The target is a winged helix-turn-helix domain-containing protein from Nitrosomonadales. Its binding site centres on a strand running from D50 to R56, with Y65, M68, V70 and W71 nearby. Flanking this sheet are a helix end and loop, R18 to P21, and a polar tail beginning at N72.

I have the order of residues from the amino terminus, first for the target: MEKIKPISQRLRLLELVRLQPFTTLDARRMGIMNPAQRISELCKQGHPIDTIKTWRTDERGHAHYVAMYVWNPQQKRQGELWN

The starting design was a 94-residue minibinder: GSSDLGKYVTLYYWIDLNGDLEIIVQAEKNGEKLAIAEKDGDKLVPTKNSKLIKSKKLKRRIRRAARKVIKEYRKNYKKKEYQPPKPIKIPVNQ

The two are predicted to dock like this:
């Protein structure tokens, strides 16, 4: 499998996060090895993605403290706070 | 302490692509959003971060909110289509 360019990785993660929350483990299973950087880039583009730290167990039974990404369209409802 | 928390604990709930109800409860500490509980089966299961919640009253309000969401989900069986996350803000000091 050829490596996926970062712009394609960003588009895949954007599509996924708008459908449901996912973790860094989920992204790595898709072959996206630096999902935190891709999500940071999407946030800079204005996409309302929250990062929530939680625990997930891998296939071998080991628990990991990971980021979970959640679409939150109410993230920036405080527009008047910045006026 | 409870003074380390923002004004609200946020319960997020959604219907995933399989039609299953999901819940994650989030507290904020020092600008970081931390899961304190998540739904597993029919129950809200605490994470290691649940220790951030000291108040028994707050814990009961969180559990009550989760039960209401679960009850509403069960009541509307025919509406098991995907729905994006929706927040419920639960005041820390009540």

Nothing was measured in the lab, so every structure and outcome here is a computed prediction.

At the start, the binder's third strand paired with the target's, K33 and A35 making backbone hydrogen bonds to target K53. Binder Y12, W14 and P85 lay against the target's sheet and adjoining loop.

The first trial asked what would happen if Y12H/A35R were made, and binding was predicted to be far poorer. No reliable pose emerged. Binder Y12, on the first strand, had hydrogen-bonded to target D50 and N72 and rested on I52, while A35 had sat against T54. A shorter ring might not span that patch, and arginine might crowd the paired strands, but either edit could have been responsible.

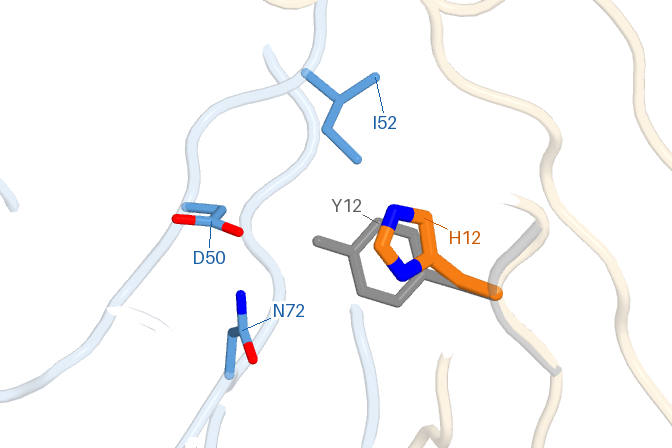
Y12H laid onto the earlier pose near target D50, I52 and N72, with the old side chain gray, the new one orange and target residues blue. Here and below, any dashes link polar atoms that lie close in one sampled model; the text follows the consensus of the predictions, so the two can differ.

Given L17K/P87V, the model expected improved binding, and this became the working design. In a binder loop, K17 only grazed target Q20, where leucine had packed. V87, on the fifth strand, kept proline's contact with target Q74. Binder Y12 gained packing on D50 but lost its hydrogen bond to N72. Valine suits a strand better than proline does, though the contacts do not explain the gain.

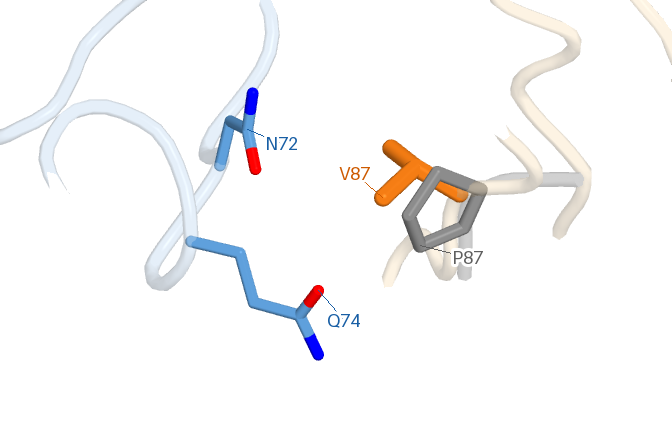
P87V beside target N72 and Q74.

As far as binding went, Y12I/P84R was predicted to be detrimental. Isoleucine lost the tyrosine's hydrogen bond to target D50 and scarcely reached I52 and V70. In the binder's loop, R84 bonded to the backbone of target R18 and lay on W71, but brought its positive charge close to R18's. The pose shifted, and both the thinner packing and the repulsion plausibly contributed.

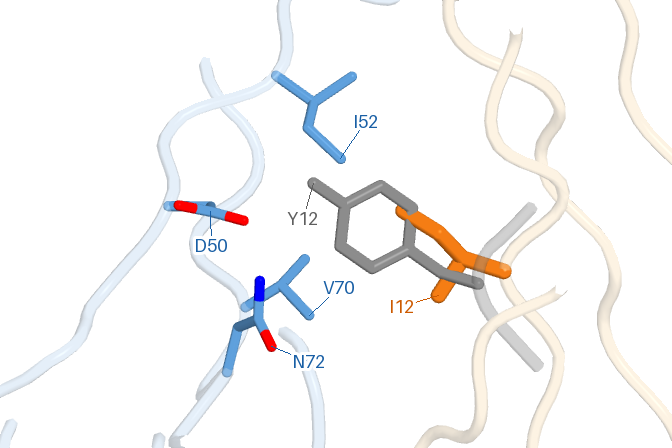
Y12I among target D50, I52, V70 and N72.

The K33H/P85F variant was predicted to bind far worse and was dropped. H33 preserved the strand pairing and the contact with target I52 but lost D50. Binder P85 had fitted against target P21 and V70; phenylalanine left V70 and spread across R18 to P21 and W71. Binder E32 also came off target K53. The ring touched more residues, but may have been too large for proline's niche.

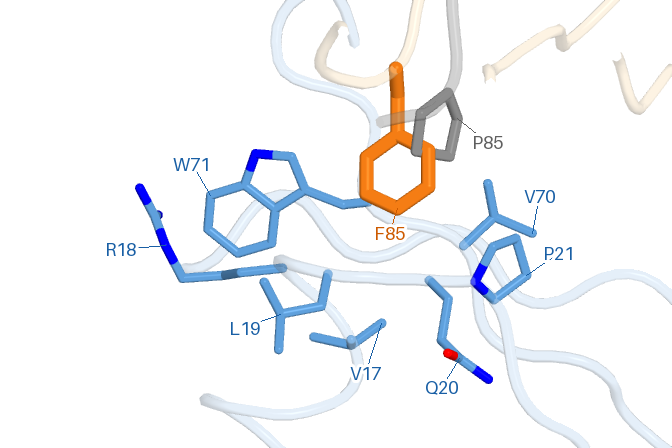
P85F with target R18 to P21, V70 and W71.

As a result of P84L/V87Y, predicted affinity decreased. L84 packed on target R18 and L19, where proline had only brushed R18. Y87 traded target Q74 for N72 and a hydrogen bond to the W71 backbone. Binder Y12 lost its packing on D50, so the new contacts may have come at the expense of the existing fit.

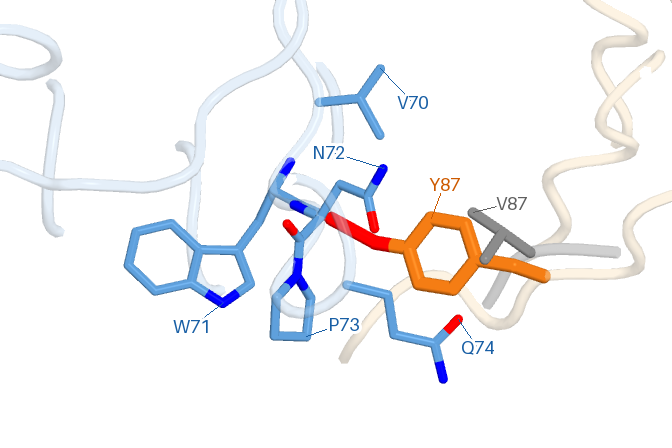
V87Y beside target W71, N72 and Q74.

If K17L/V87F were made, the prediction ran, binding would be poorer. The restored leucine settled on target L19, and F87, like the tyrosine before it, left Q74 for N72. Both aromatic rings had thus moved the same way, suggesting a poor fit here, although reversing L17K may also have cost something.

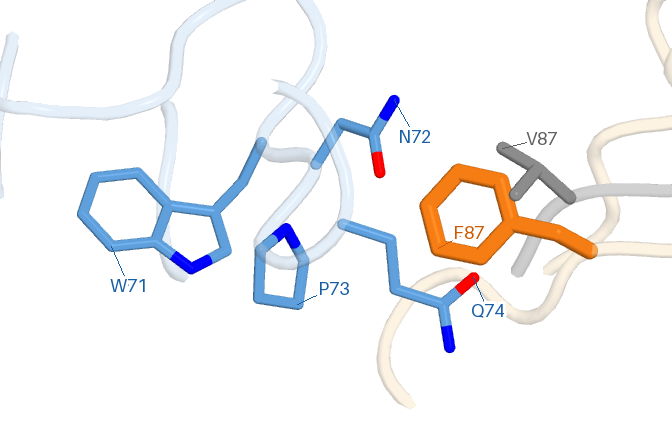
V87F beside target N72 and Q74.

Given Y12M/E38Y, the model expected greatly diminished binding and could not place the binder with confidence. Methionine offered neither the ring nor the hydroxyl that Y12 had presented to target D50, I52 and V70. On the third strand, tyrosine removed the charge of binder E38, which had formed a salt bridge with target R56 and a hydrogen bond with T54.

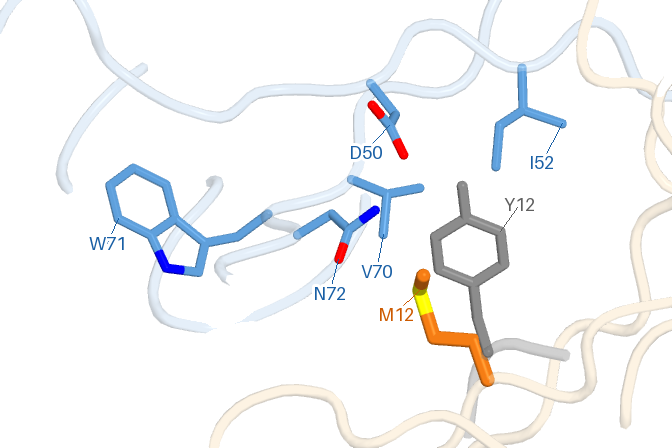
Y12M near target D50, I52, V70 and N72.

For predicted binding, Y12L/K33I was severely detrimental, again leaving no trustworthy pose. Both original binder residues had covered target D50 and I52. Two shorter hydrocarbon side chains would be poor company for the aspartate, which may explain part of the loss.

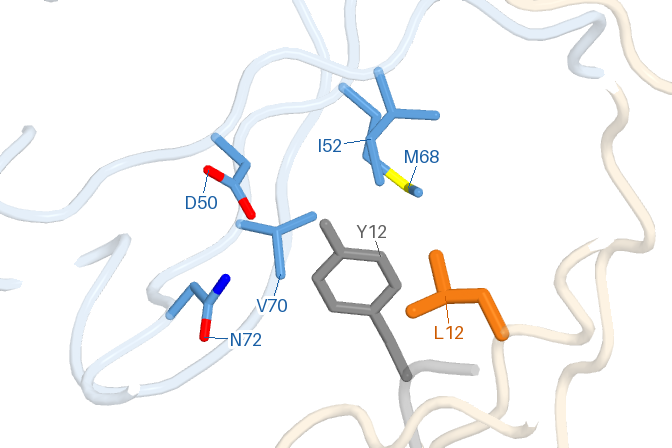
Y12L near target D50, I52, V70 and N72.

The E32V/N49M variant was set aside, with binding modelled as worse. Binder E32 had lain along target K53, a natural partner for an acid, and valine hardly reached it. N49, in the binder's helix, had packed on target W55 in the working design, whereas methionine only skimmed Y65. Both positions had loosened their hold.

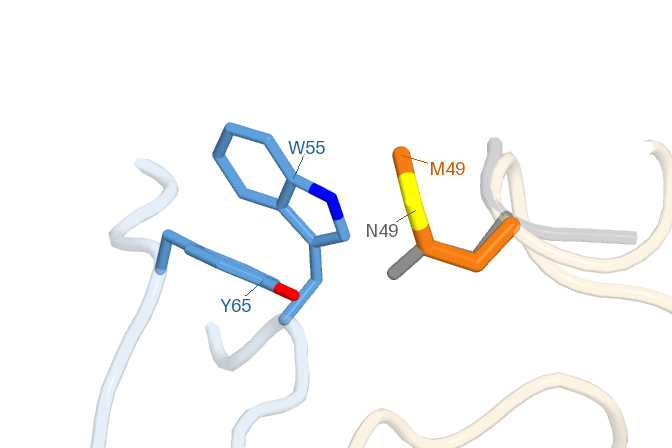
N49M near target W55 and Y65.

With N49L/P84N, computed affinity fell sharply. L49 exchanged target W55 for Y65, and N84 moved onto target W71 and P73. Binder E32 and K33 gained salt bridges to target K53 and D50, so the contacts hardly account for so large a fall. Losing W55 and freeing a loop that proline had stiffened were both possible causes.

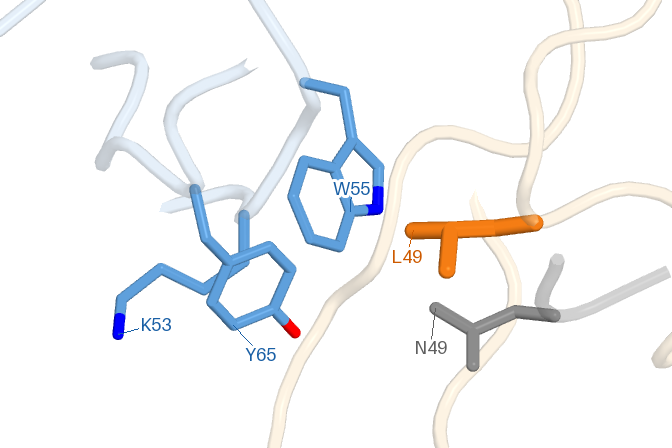
N49L near target K53, W55 and Y65.

If L34V/A35V were made, binding was likely to be far poorer, according to the model. Binder L34 had packed on target K53, but valine made only glancing contacts with I52, K53 and Y65. V35 kept its backbone bond and T54 contact and added I52, while binder K33 gained a salt bridge to D50. Valines generally favor strands, but branching so close to the backbone may have spoiled the fit of this pairing.

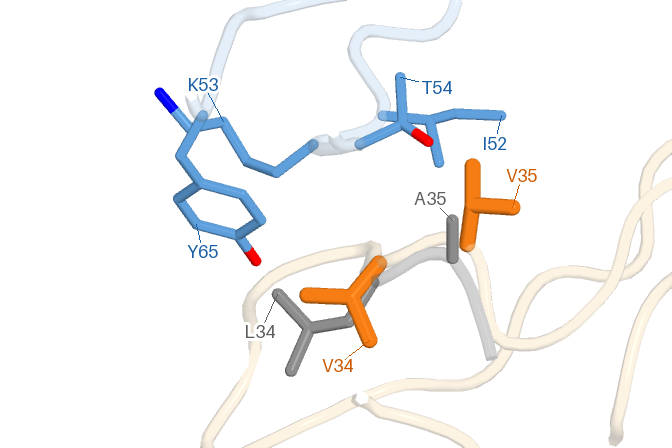
L34V/A35V against target I52, K53, T54 and Y65.

Given E38K/V87M, the model expected much weaker binding. M87 retained target Q74 and added N72. K38, however, made no stable contact, forfeiting both the salt bridge to target R56 and the hydrogen bond to T54. Reversing the charge opposite an arginine was the likelier culprit, though it was not tested alone.

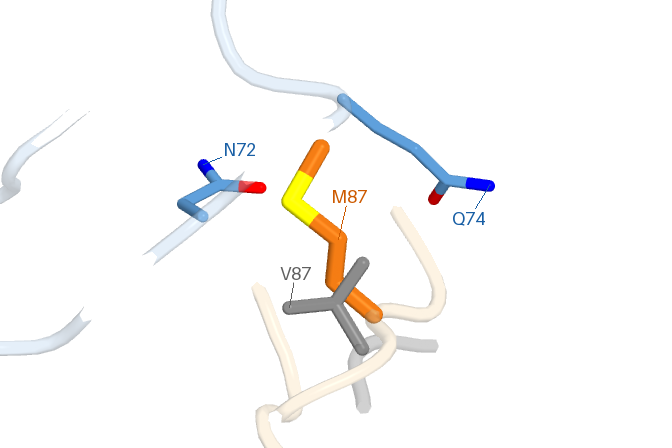
V87M beside target N72 and Q74.

As far as predicted binding went, K17Q/Q26Y was about neutral, and the working design stayed as it was. Q17 remained peripheral, and Y26, on the second strand, packed on target I52 as glutamine had. Binder Y12 gave up D50 and I52 for a hydrogen bond to the target's W71 backbone. Its bond to D50 was therefore not indispensable, perhaps because the ring had found another partner.

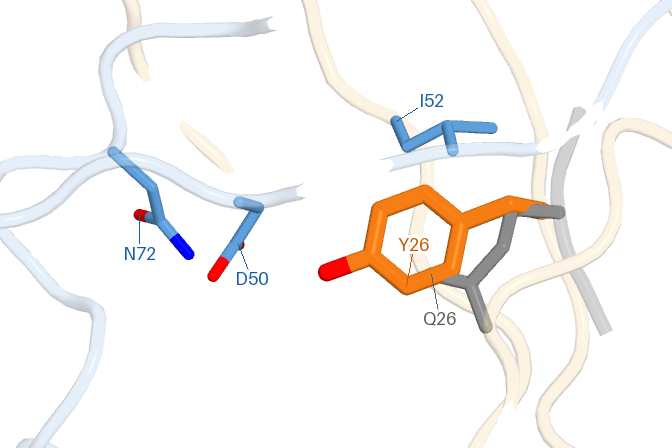
Q26Y near target D50, I52 and N72.

The A35M/K48L variant brought no clear predicted gain or loss and was not kept. M35 held the strand pairing and target T54 and reached M68, so this position could accommodate a longer, unbranched side chain. In the helix, L48 lay on target W55 as lysine had, suggesting that hydrocarbon contact mattered more there than charge. Binder E38 lost its hydrogen bond to T54 without an evident net cost.

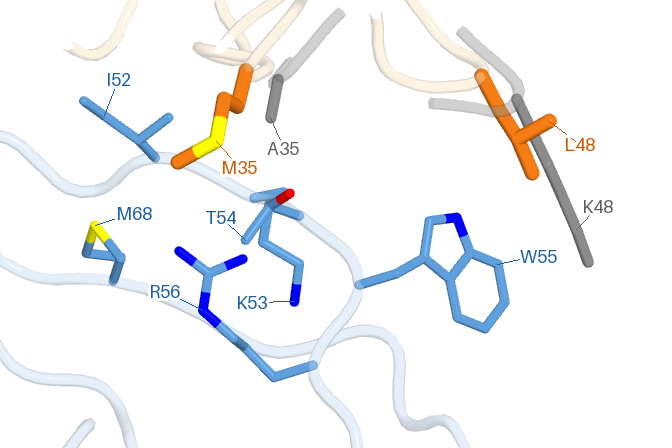
A35M/K48L with target K53, T54, W55 and M68.

As a result of L34I/P85R, modelled affinity decreased. I34, branched like the earlier valine, made only faint contact with target I52, K53 and Y65. R85 bonded to the backbone of target R18 and L19 and reached P73, but abandoned P21 and V70. The new polar contacts apparently could not repay the packing lost at the two positions.

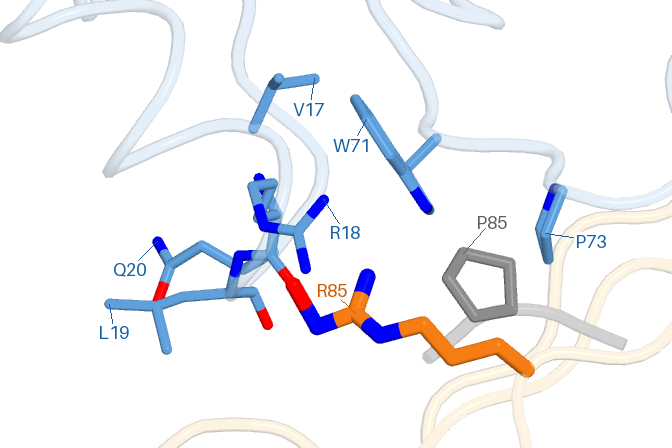
P85R near target R18, L19 and P73, with the old binder laid onto the new pose.

If D20N/Y82P were made, binding was predicted to be better, and both edits passed into the working design. Binder position 20, on the second strand, had no lasting target contact before or after. In the loop, Y82 had by then only brushed target Q20, and proline made no steady contact. Further along, binder K89 gained a hydrogen bond to the backbone of target Q74. The benefit was presumably indirect, perhaps from a stiffer loop or one less negative charge.

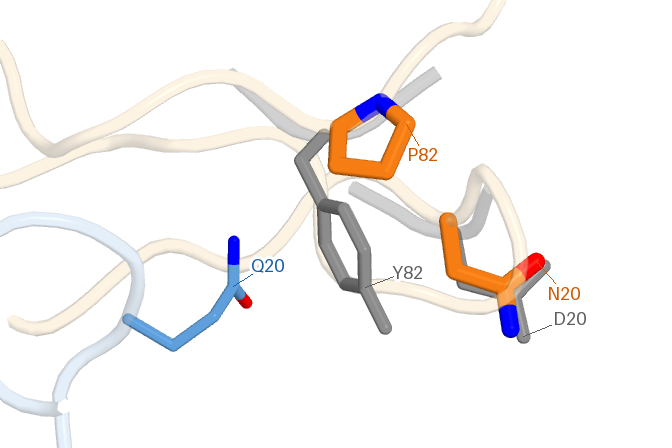
D20N/Y82P with target Q20.

Given E32M/Q83L, the model expected essentially unaltered binding, and neither edit was adopted. M32 had only a slight contact with target K53, and L83, in the loop, merely grazed L19 and Q20. Binder Y12 lost its packing on N72. Evidently the acid at position 32 was not essential.

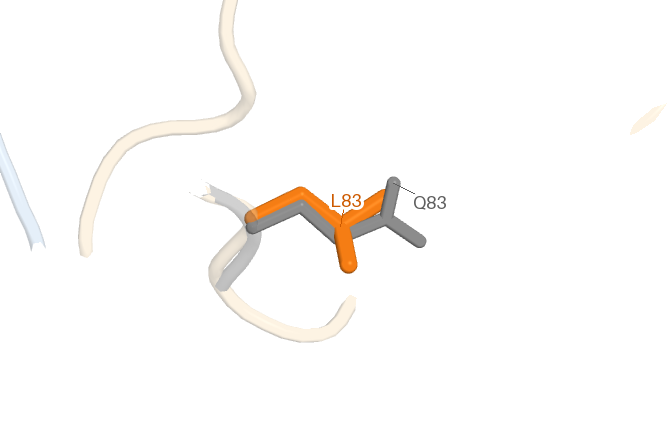
Q83L, with no target residue close enough to be drawn.

The best design overall carried L17K/D20N/Y82P/P87V. It was predicted to bind far better than the start, with a confidently modelled interface.

Its sequence was: GSSDLGKYVTLYYWIDKNGNLEIIVQAEKNGEKLAIAEKDGDKLVPTKNSKLIKSKKLKRRIRRAARKVIKEYRKNYKKKEPQPPKVIKIPVNQ

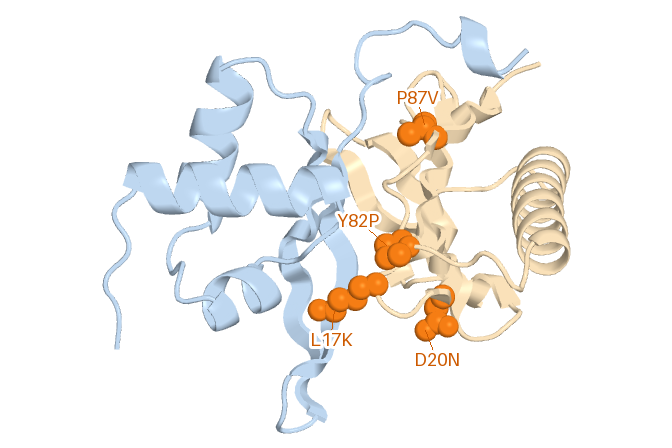
The whole final complex, with the target pale blue, the binder pale orange and side chains that differ from the start as orange spheres.

The predictions favor a binder that pairs its backbone with target K53 through positions 33 and 35, with a lysine at 33 covering D50 and I52, a leucine at 34 and an alanine or methionine at 35. They favor tyrosine at binder position 12 over target D50, I52 and V70, and an acid at 38 facing R56. Binder W14 and a compact P85 cover target P21, while T47, K48 and N49 lie against W55. In the best design, binder Y8 and K89 also hydrogen-bond to the backbone of the target's tail, though neither was edited. Proline at 82 and valine at 87 accompanied the gains, and positions 26, 32, 48 and 83 appeared tolerant.

The predictions disfavor replacing Y12, E38, N49 or the prolines at 84 and 85, putting valine or isoleucine at 34, and adding bulk at 87. Because edits came in pairs, each of these assignments is an inference, but extra contacts repeatedly failed to help when existing packing was displaced.